Client: The target is a DUF6626 family protein from Pseudomonadota: MNNQTALNEIYNTLSNIGVVDTKREFYIDWLNRSEGYVRYLKHNNKQPSTDALAICSSKLKHYSKLLQQKKTTKMIELASVFTTYSTKLDLMICDNSTSKWMKQMNERTERTERIERIERIERTVH

The starting nanobody, numbered sequentially, is: EVQLQASGGGLVQAGGSLRLSCAASRSIGWSYETGWYRQAPGKQRELVASIDSDGDTNYPDSVKGRFAISRDNAENTVYLQMNSLKPEDTAVYYCNTINPFGDEFWGQGTQVTVSS

The predicted pose of the binder on its target:
Amino acid sequence: MNNQTALNEIYNTLSNIGVVDTKREFYIDWLNRSEGYVRYLKHNNKQPSTDALAICSSKLKHYSKLLQQKKTTKMIELASVFTTYSTKLDLMICDNSTSKWMKQMNERTERTERIERIERIERTVH
Amino acid sequence: EVQLQASGGGLVQAGGSLRLSCAASRSIGWSYETGWYRQAPGKQRELVASIDSDGDTNYPDSVKGRFAISRDNAENTVYLQMNSLKPEDTAVYYCNTINPFGDEFWGQGTQVTVSS
Repeated sequence: MNNQTALNEIYNTLSNIGVVDTKREFYIDWLNRSEGYVRYLKHNNKQPSTDALAICSSKLKHYSKLLQQKKTTKMIELASVFTTYSTKLDLMICDNSTSKWMKQMNERTERTERIERIERIERTVH
Repeated sequence: EVQLQASGGGLVQAGGSLRLSCAASRSIGWSYETGWYRQAPGKQRELVASIDSDGDTNYPDSVKGRFAISRDNAENTVYLQMNSLKPEDTAVYYCNTINPFGDEFWGQGTQVTVSS
């Protein structure tokens, strides 16, 4: 599940329970981002940042604890939903972070190999 | 954030009925808890009806069997049906609602006057 799909599902849940009205409100209040950030992501075909996912995950954990204290069946079930989404976001953050440093390692290796190839060529030319 | 508008009050004879409405400025569906309160001059505000997220209702003995709270999620409105009204039900009636996170919102009151 990519970052936008997960955040859309969370937005739909929050909207259904009446704690956000619009995606703009969701991005501001739950991702700590401006509405300009939403337009930026759309125009550049980019996913929300890992920081935005972490903020959303932290808020879901916080409110899951509050929901559990209400003691109605539906609020306890909603708390479980919040915890499930927080866990999914945490796993996505870990996966994205692993992919990023593995890519950096590969790029470093490729750069080293390219430099060695160039140096070998330069020695043969004089 | 959530604005509530209570309406439906007025003057009614003892034994009569009134239906109060509490309209919300945004969706307050199943997840909000809503209550009706009343305050007579010189008295403390008291709960007269509540409905929680499971749909369970609660009433004090003074109104039990005479008052009924209900909600219409499609209209973002909660109702209080008041039957068999007595002069002691005369008060300003207020609605409030509490979102899933504990934030509380109050409406302005509507006057109910029950004449003997």

Consultant: All structures and binding effects here come from computation rather than measurement.

Client: Is predicted binding worse or better with F101V?

Consultant: Worse. In the binder's CDR3, F101 rests against target V19, W30, Y63 and F82. Valine reaches only V19 and Y63, probably filling this hydrophobic patch less well.

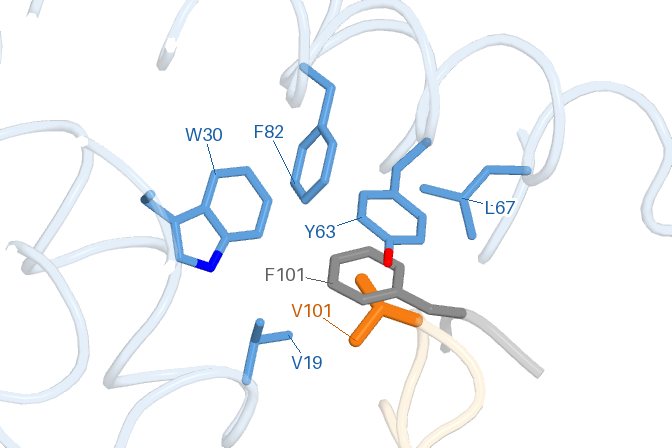
F101V near target V19, W30, Y63 and F82, with the old side chain gray, the new orange and target residues blue. Each close-up shows one of several predicted models, with close polar atoms joined by dashes; the discussion ignores those that don't recur across predictions.

Client: How would S27T change engagement with the target?

Consultant: Predicted engagement stays about the same. This CDR1 serine grazes target G18; threonine's extra methyl makes fuller contact, apparently to little effect.

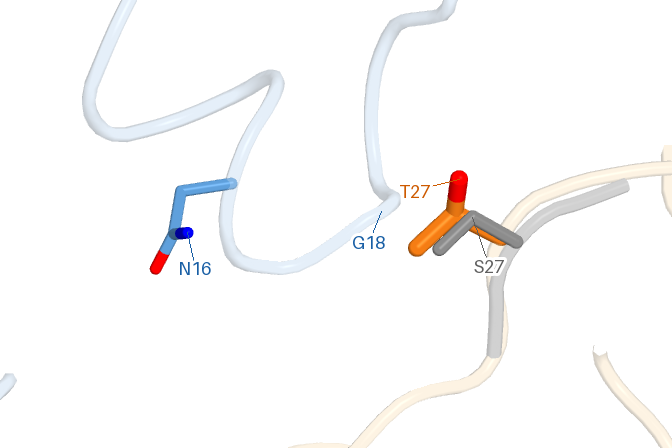
S27T beside target N16 and G18.

Client: Would you expect R26D to help?

Consultant: No, it should hinder engagement severely, and no reliable pose emerges. CDR1's R26 forms salt bridges with target D21 and E25 and hydrogen-bonds to G18's backbone. Aspartate likely turns that attraction into repulsion.

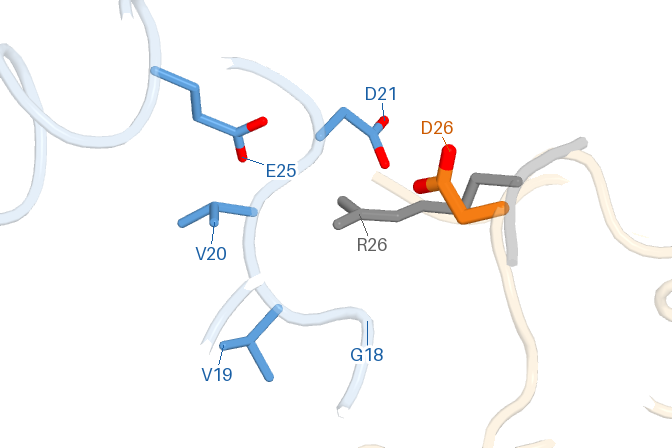
R26D laid onto the earlier pose, near target G18, D21 and E25.

Client: Does I98P+N99P+P100I reduce affinity?

Consultant: Yes, predicted affinity falls sharply, and the pose is uncertain. Binder I98 and N99 only brush target K70, while P100 sits against V19 and M75. Moving prolines around may distort CDR3, but no single change can be blamed.

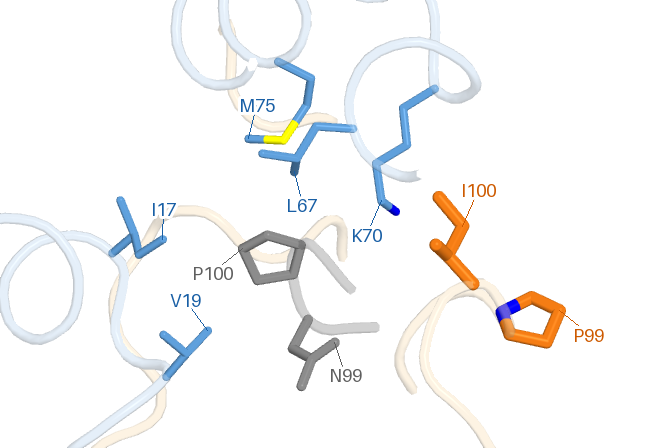
N99P and P100I laid onto the earlier pose, near target V19, K70 and M75.

Client: Would E33G tighten or loosen the grip?

Consultant: Loosen it, by prediction. CDR1 loses its salt bridge to target K70, and neighbouring binder S31 and Y32 lose hydrogen bonds to the target backbone. New contacts from Y32 to target K70 and M75 apparently fail to compensate.

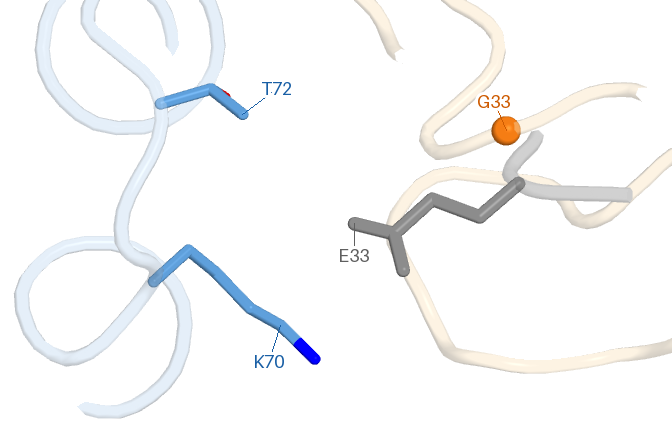
E33G near target K70 and T72.

Client: Describe how the S53I+D54Y+F101Y variant binds compared with the running best.

Consultant: It is predicted to bind far more weakly, with no dependable placement. In CDR2, S53 hydrogen-bonds to target T72, and D54 to the backbone of T73 and K74. The replacements probably forfeit those bonds, while Y101 brings a hydroxyl to a hydrophobic patch. Their separate effects are unknown.

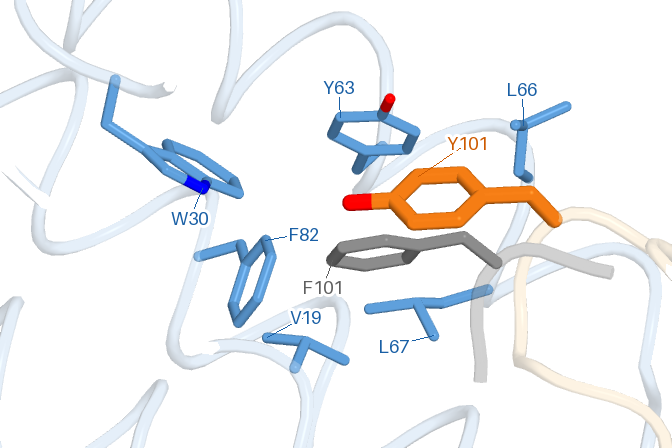
F101Y laid onto the earlier pose, near target V19, W30, Y63 and F82.

Client: Is binding worse or better with S27Y+N99G+P100E?

Consultant: Much worse in the model, which finds no convincing pose. Binder S27 and N99 have only marginal contacts, but P100E puts a charge where proline meets hydrophobic target V19 and M75. That is one plausible cause; tyrosine's bulk and glycine's flexibility are others.

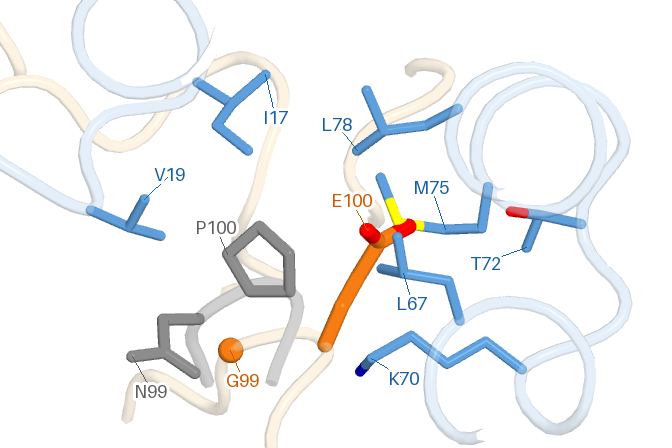
N99G and P100E laid onto the earlier pose, near target V19, K70 and M75.

Client: How would Y32R change engagement?

Consultant: It leaves predicted engagement roughly unchanged. CDR1's tyrosine hydrogen-bonds to target G18's backbone; arginine instead lies against K70, despite their like charges. Binder S31 loses target I17 while binder S27 gains a bond to N16's backbone, so the shifts may cancel.

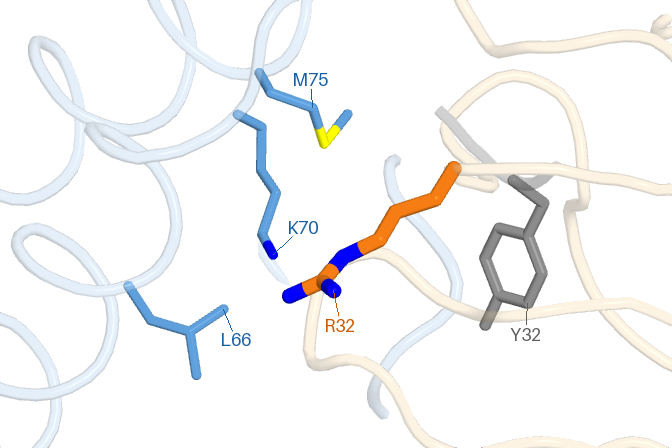
Y32R near target L66, K70 and M75, with the old binder laid onto the new pose.

Client: Would you expect S31A+S53V+P100W to help?

Consultant: No, it should hinder engagement greatly, leaving the pose unresolved. Binder S31 bonds to target I17's backbone and S53 to T72, and both lose their hydroxyls. Tryptophan may also crowd P100's place beside target V19 and M75. Any of these could contribute.

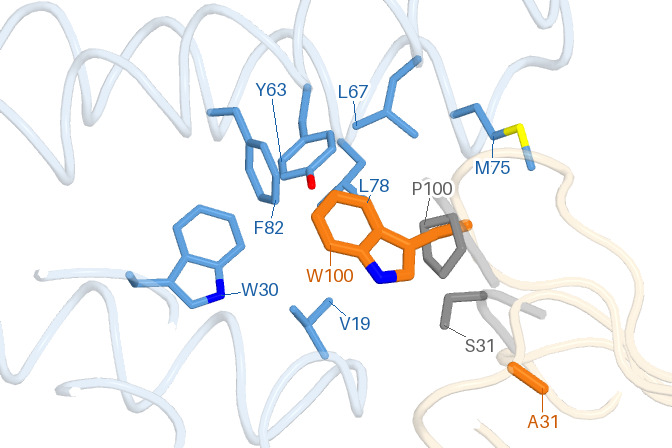
S31A and P100W, with target V19, M75 and L78 among the residues drawn.

Client: Does S53R reduce affinity?

Consultant: Yes, computed affinity drops steeply, with no trustworthy pose. The binder's small serine bonds to target T72 and nestles against M75. Arginine probably cannot fit, and brings positive charge near target K74.

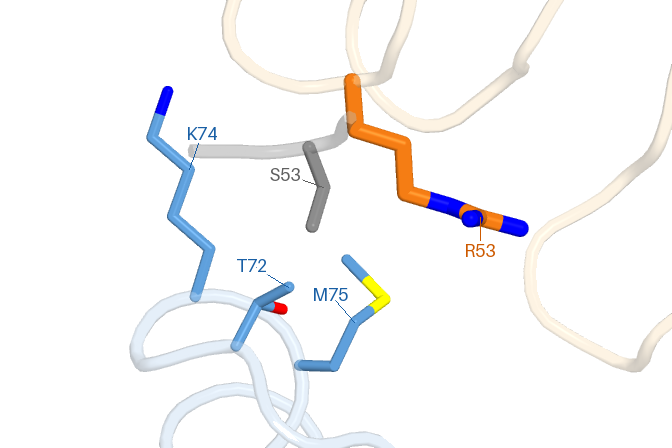
S53R beside target T72, K74 and M75.

Client: Would R26N+D52G+D54N tighten or loosen the grip?

Consultant: Loosen it greatly, the model suggests, and the pose is in doubt. N26 cannot form salt bridges with target D21 and E25. The CDR2 changes also alter residues touching target T72 through K74, so the cause remains unassigned.

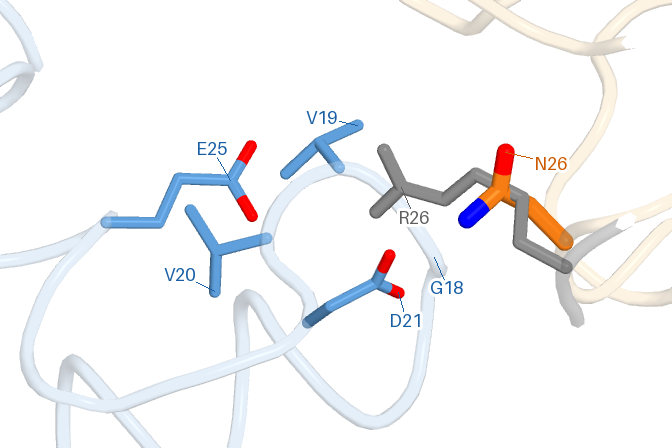
R26N laid onto the earlier pose, near target G18, D21 and E25.

Client: Describe how W30Y+Y32E+T34L binds compared with the running best.

Consultant: Predicted binding is about equal. Binder Y30 keeps tryptophan's contacts with target I17, K74 and M75, suggesting either ring serves. E32 trades a bond to target G18 for a salt bridge with K70, while binder S31 loses I17. Binder position 34 makes no lasting contact either way.

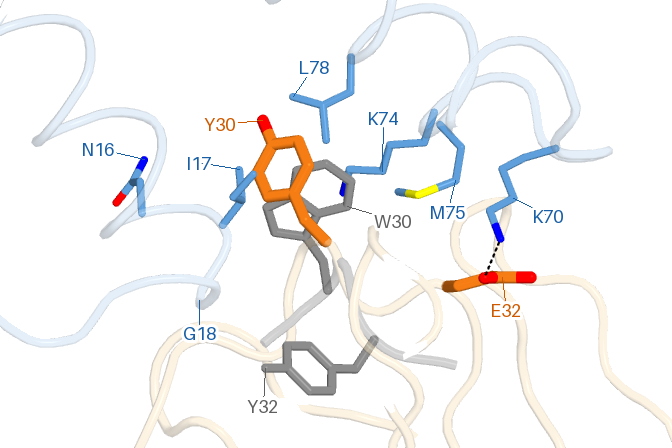
W30Y and Y32E near target I17, G18, K70, K74 and M75.

Client: Is binding worse or better with I98A?

Consultant: Neither; the prediction hardly moves. The CDR3 isoleucine only skims target K70, so alanine seems to give up little.

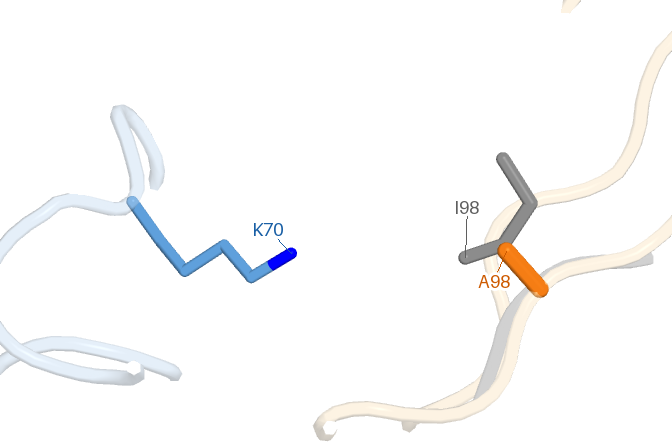
I98A near target K70.

Client: How would D52N change engagement?

Consultant: It strengthens predicted engagement, and this variant becomes the running best. Both CDR2 side chains lie against target T72, so contacts don't explain the gain. Perhaps a neutral amide is easier to bury than a carboxylate.

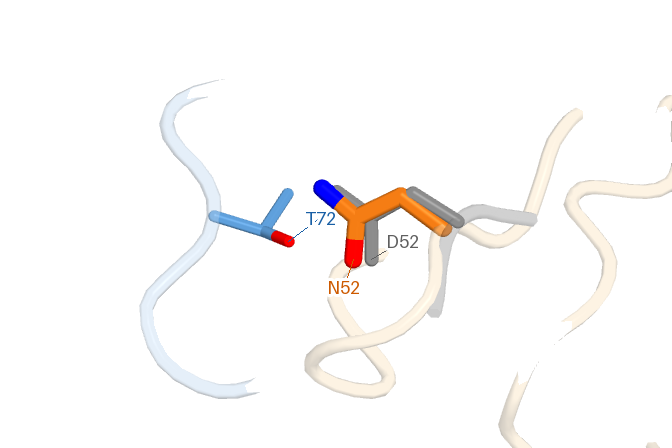
D52N beside target T72.

Client: Would you expect G29Y, added to D52N, to help?

Consultant: Yes, it should help, and it is carried forward. CDR1's glycine has no stable contact, whereas Y29 leans on target K74 and hydrogen-bonds to it through the binder backbone. A ring suits lysine's long hydrocarbon stem. Binder Y32 also gains target K70 and M75, and these gains seem to outweigh the backbone bonds that binder R26 and S31 lose.

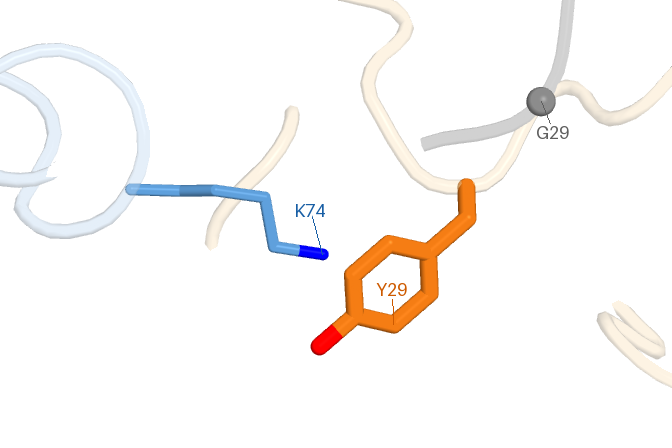
G29Y beside target K74.

Client: Does Y32I reduce affinity?

Consultant: Yes, modelled affinity decreases, so the running best keeps just G29Y+D52N. Isoleucine touches target K70 and M75 as tyrosine does. Binder P100 loses M75, and binder E1 sits near the like-charged target D21, but these shifts don't clearly explain the decline.

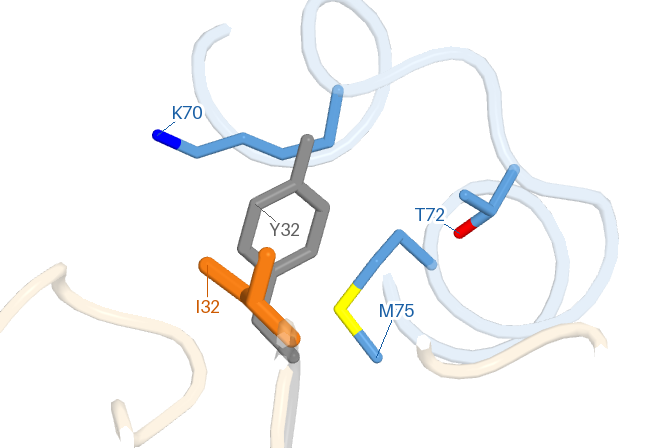
Y32I near target K70, T72 and M75.

Client: Would Y32I+F101V+D103K tighten or loosen the grip?

Consultant: Tighten it, by prediction, making this the running best. Binder I32 now reaches target L67 as well as K70 and M75. V101 meets target V19, W30 and Y63, though not F82. Position 103 in CDR3 has no persistent contact before or after. Y32I and F101V each fare worse alone, the latter in the starting design, so the gain may reflect joint repacking or an indirect effect of D103K.

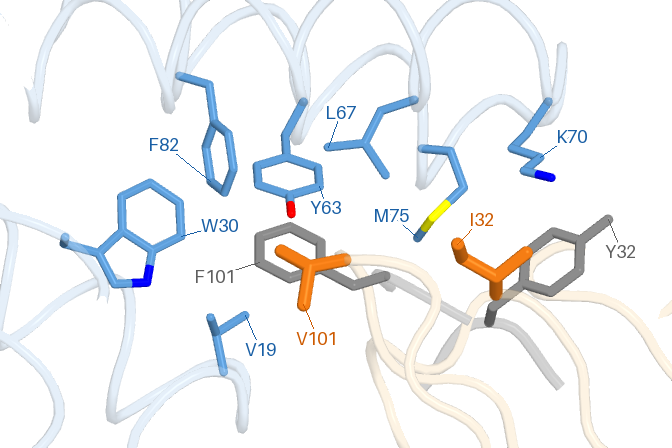
Y32I and F101V near target V19, W30, Y63, L67, K70 and M75.

Client: Which design is best overall?

Consultant: The one carrying G29Y+Y32I+D52N+F101V+D103K, predicted to bind far better than the start, with a confidently modelled interface: EVQLQASGGGLVQAGGSLRLSCAASRSIYWSIETGWYRQAPGKQRELVASINSDGDTNYPDSVKGRFAISRDNAENTVYLQMNSLKPEDTAVYYCNTINPVGKEFWGQGTQVTVSS

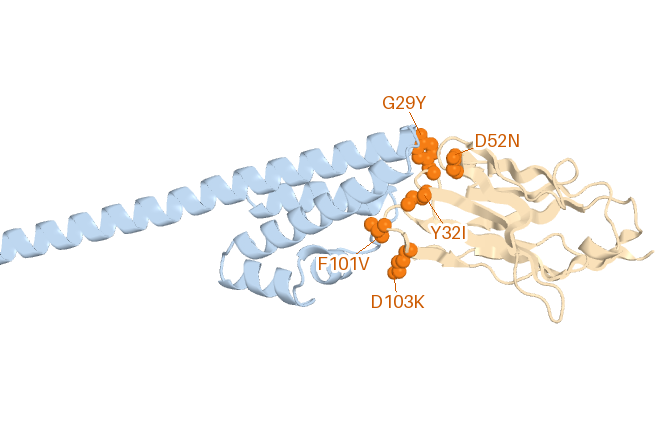
The final complex, with the target pale blue, the binder pale orange and changed side chains as orange spheres.

Client: What does this target want from a binder?

Consultant: The predictions favor arginine at binder position 26, facing acidic target D21, and small polar residues in CDR2: N52, S53 and D54 along target T72 to K74. They favor aromatic rings at binder 29 and 30 around target K74, and nonpolar side chains at 100 and 101 against target V19 and its hydrophobic neighbours. Binder I32 and V101 are favored only in combination, alongside K103.

They argue against aspartate at binder 26, arginine at 53 and glycine in place of E33. Every variant replacing P100 fares badly, though always with other changes, so keeping that proline is the cautious choice.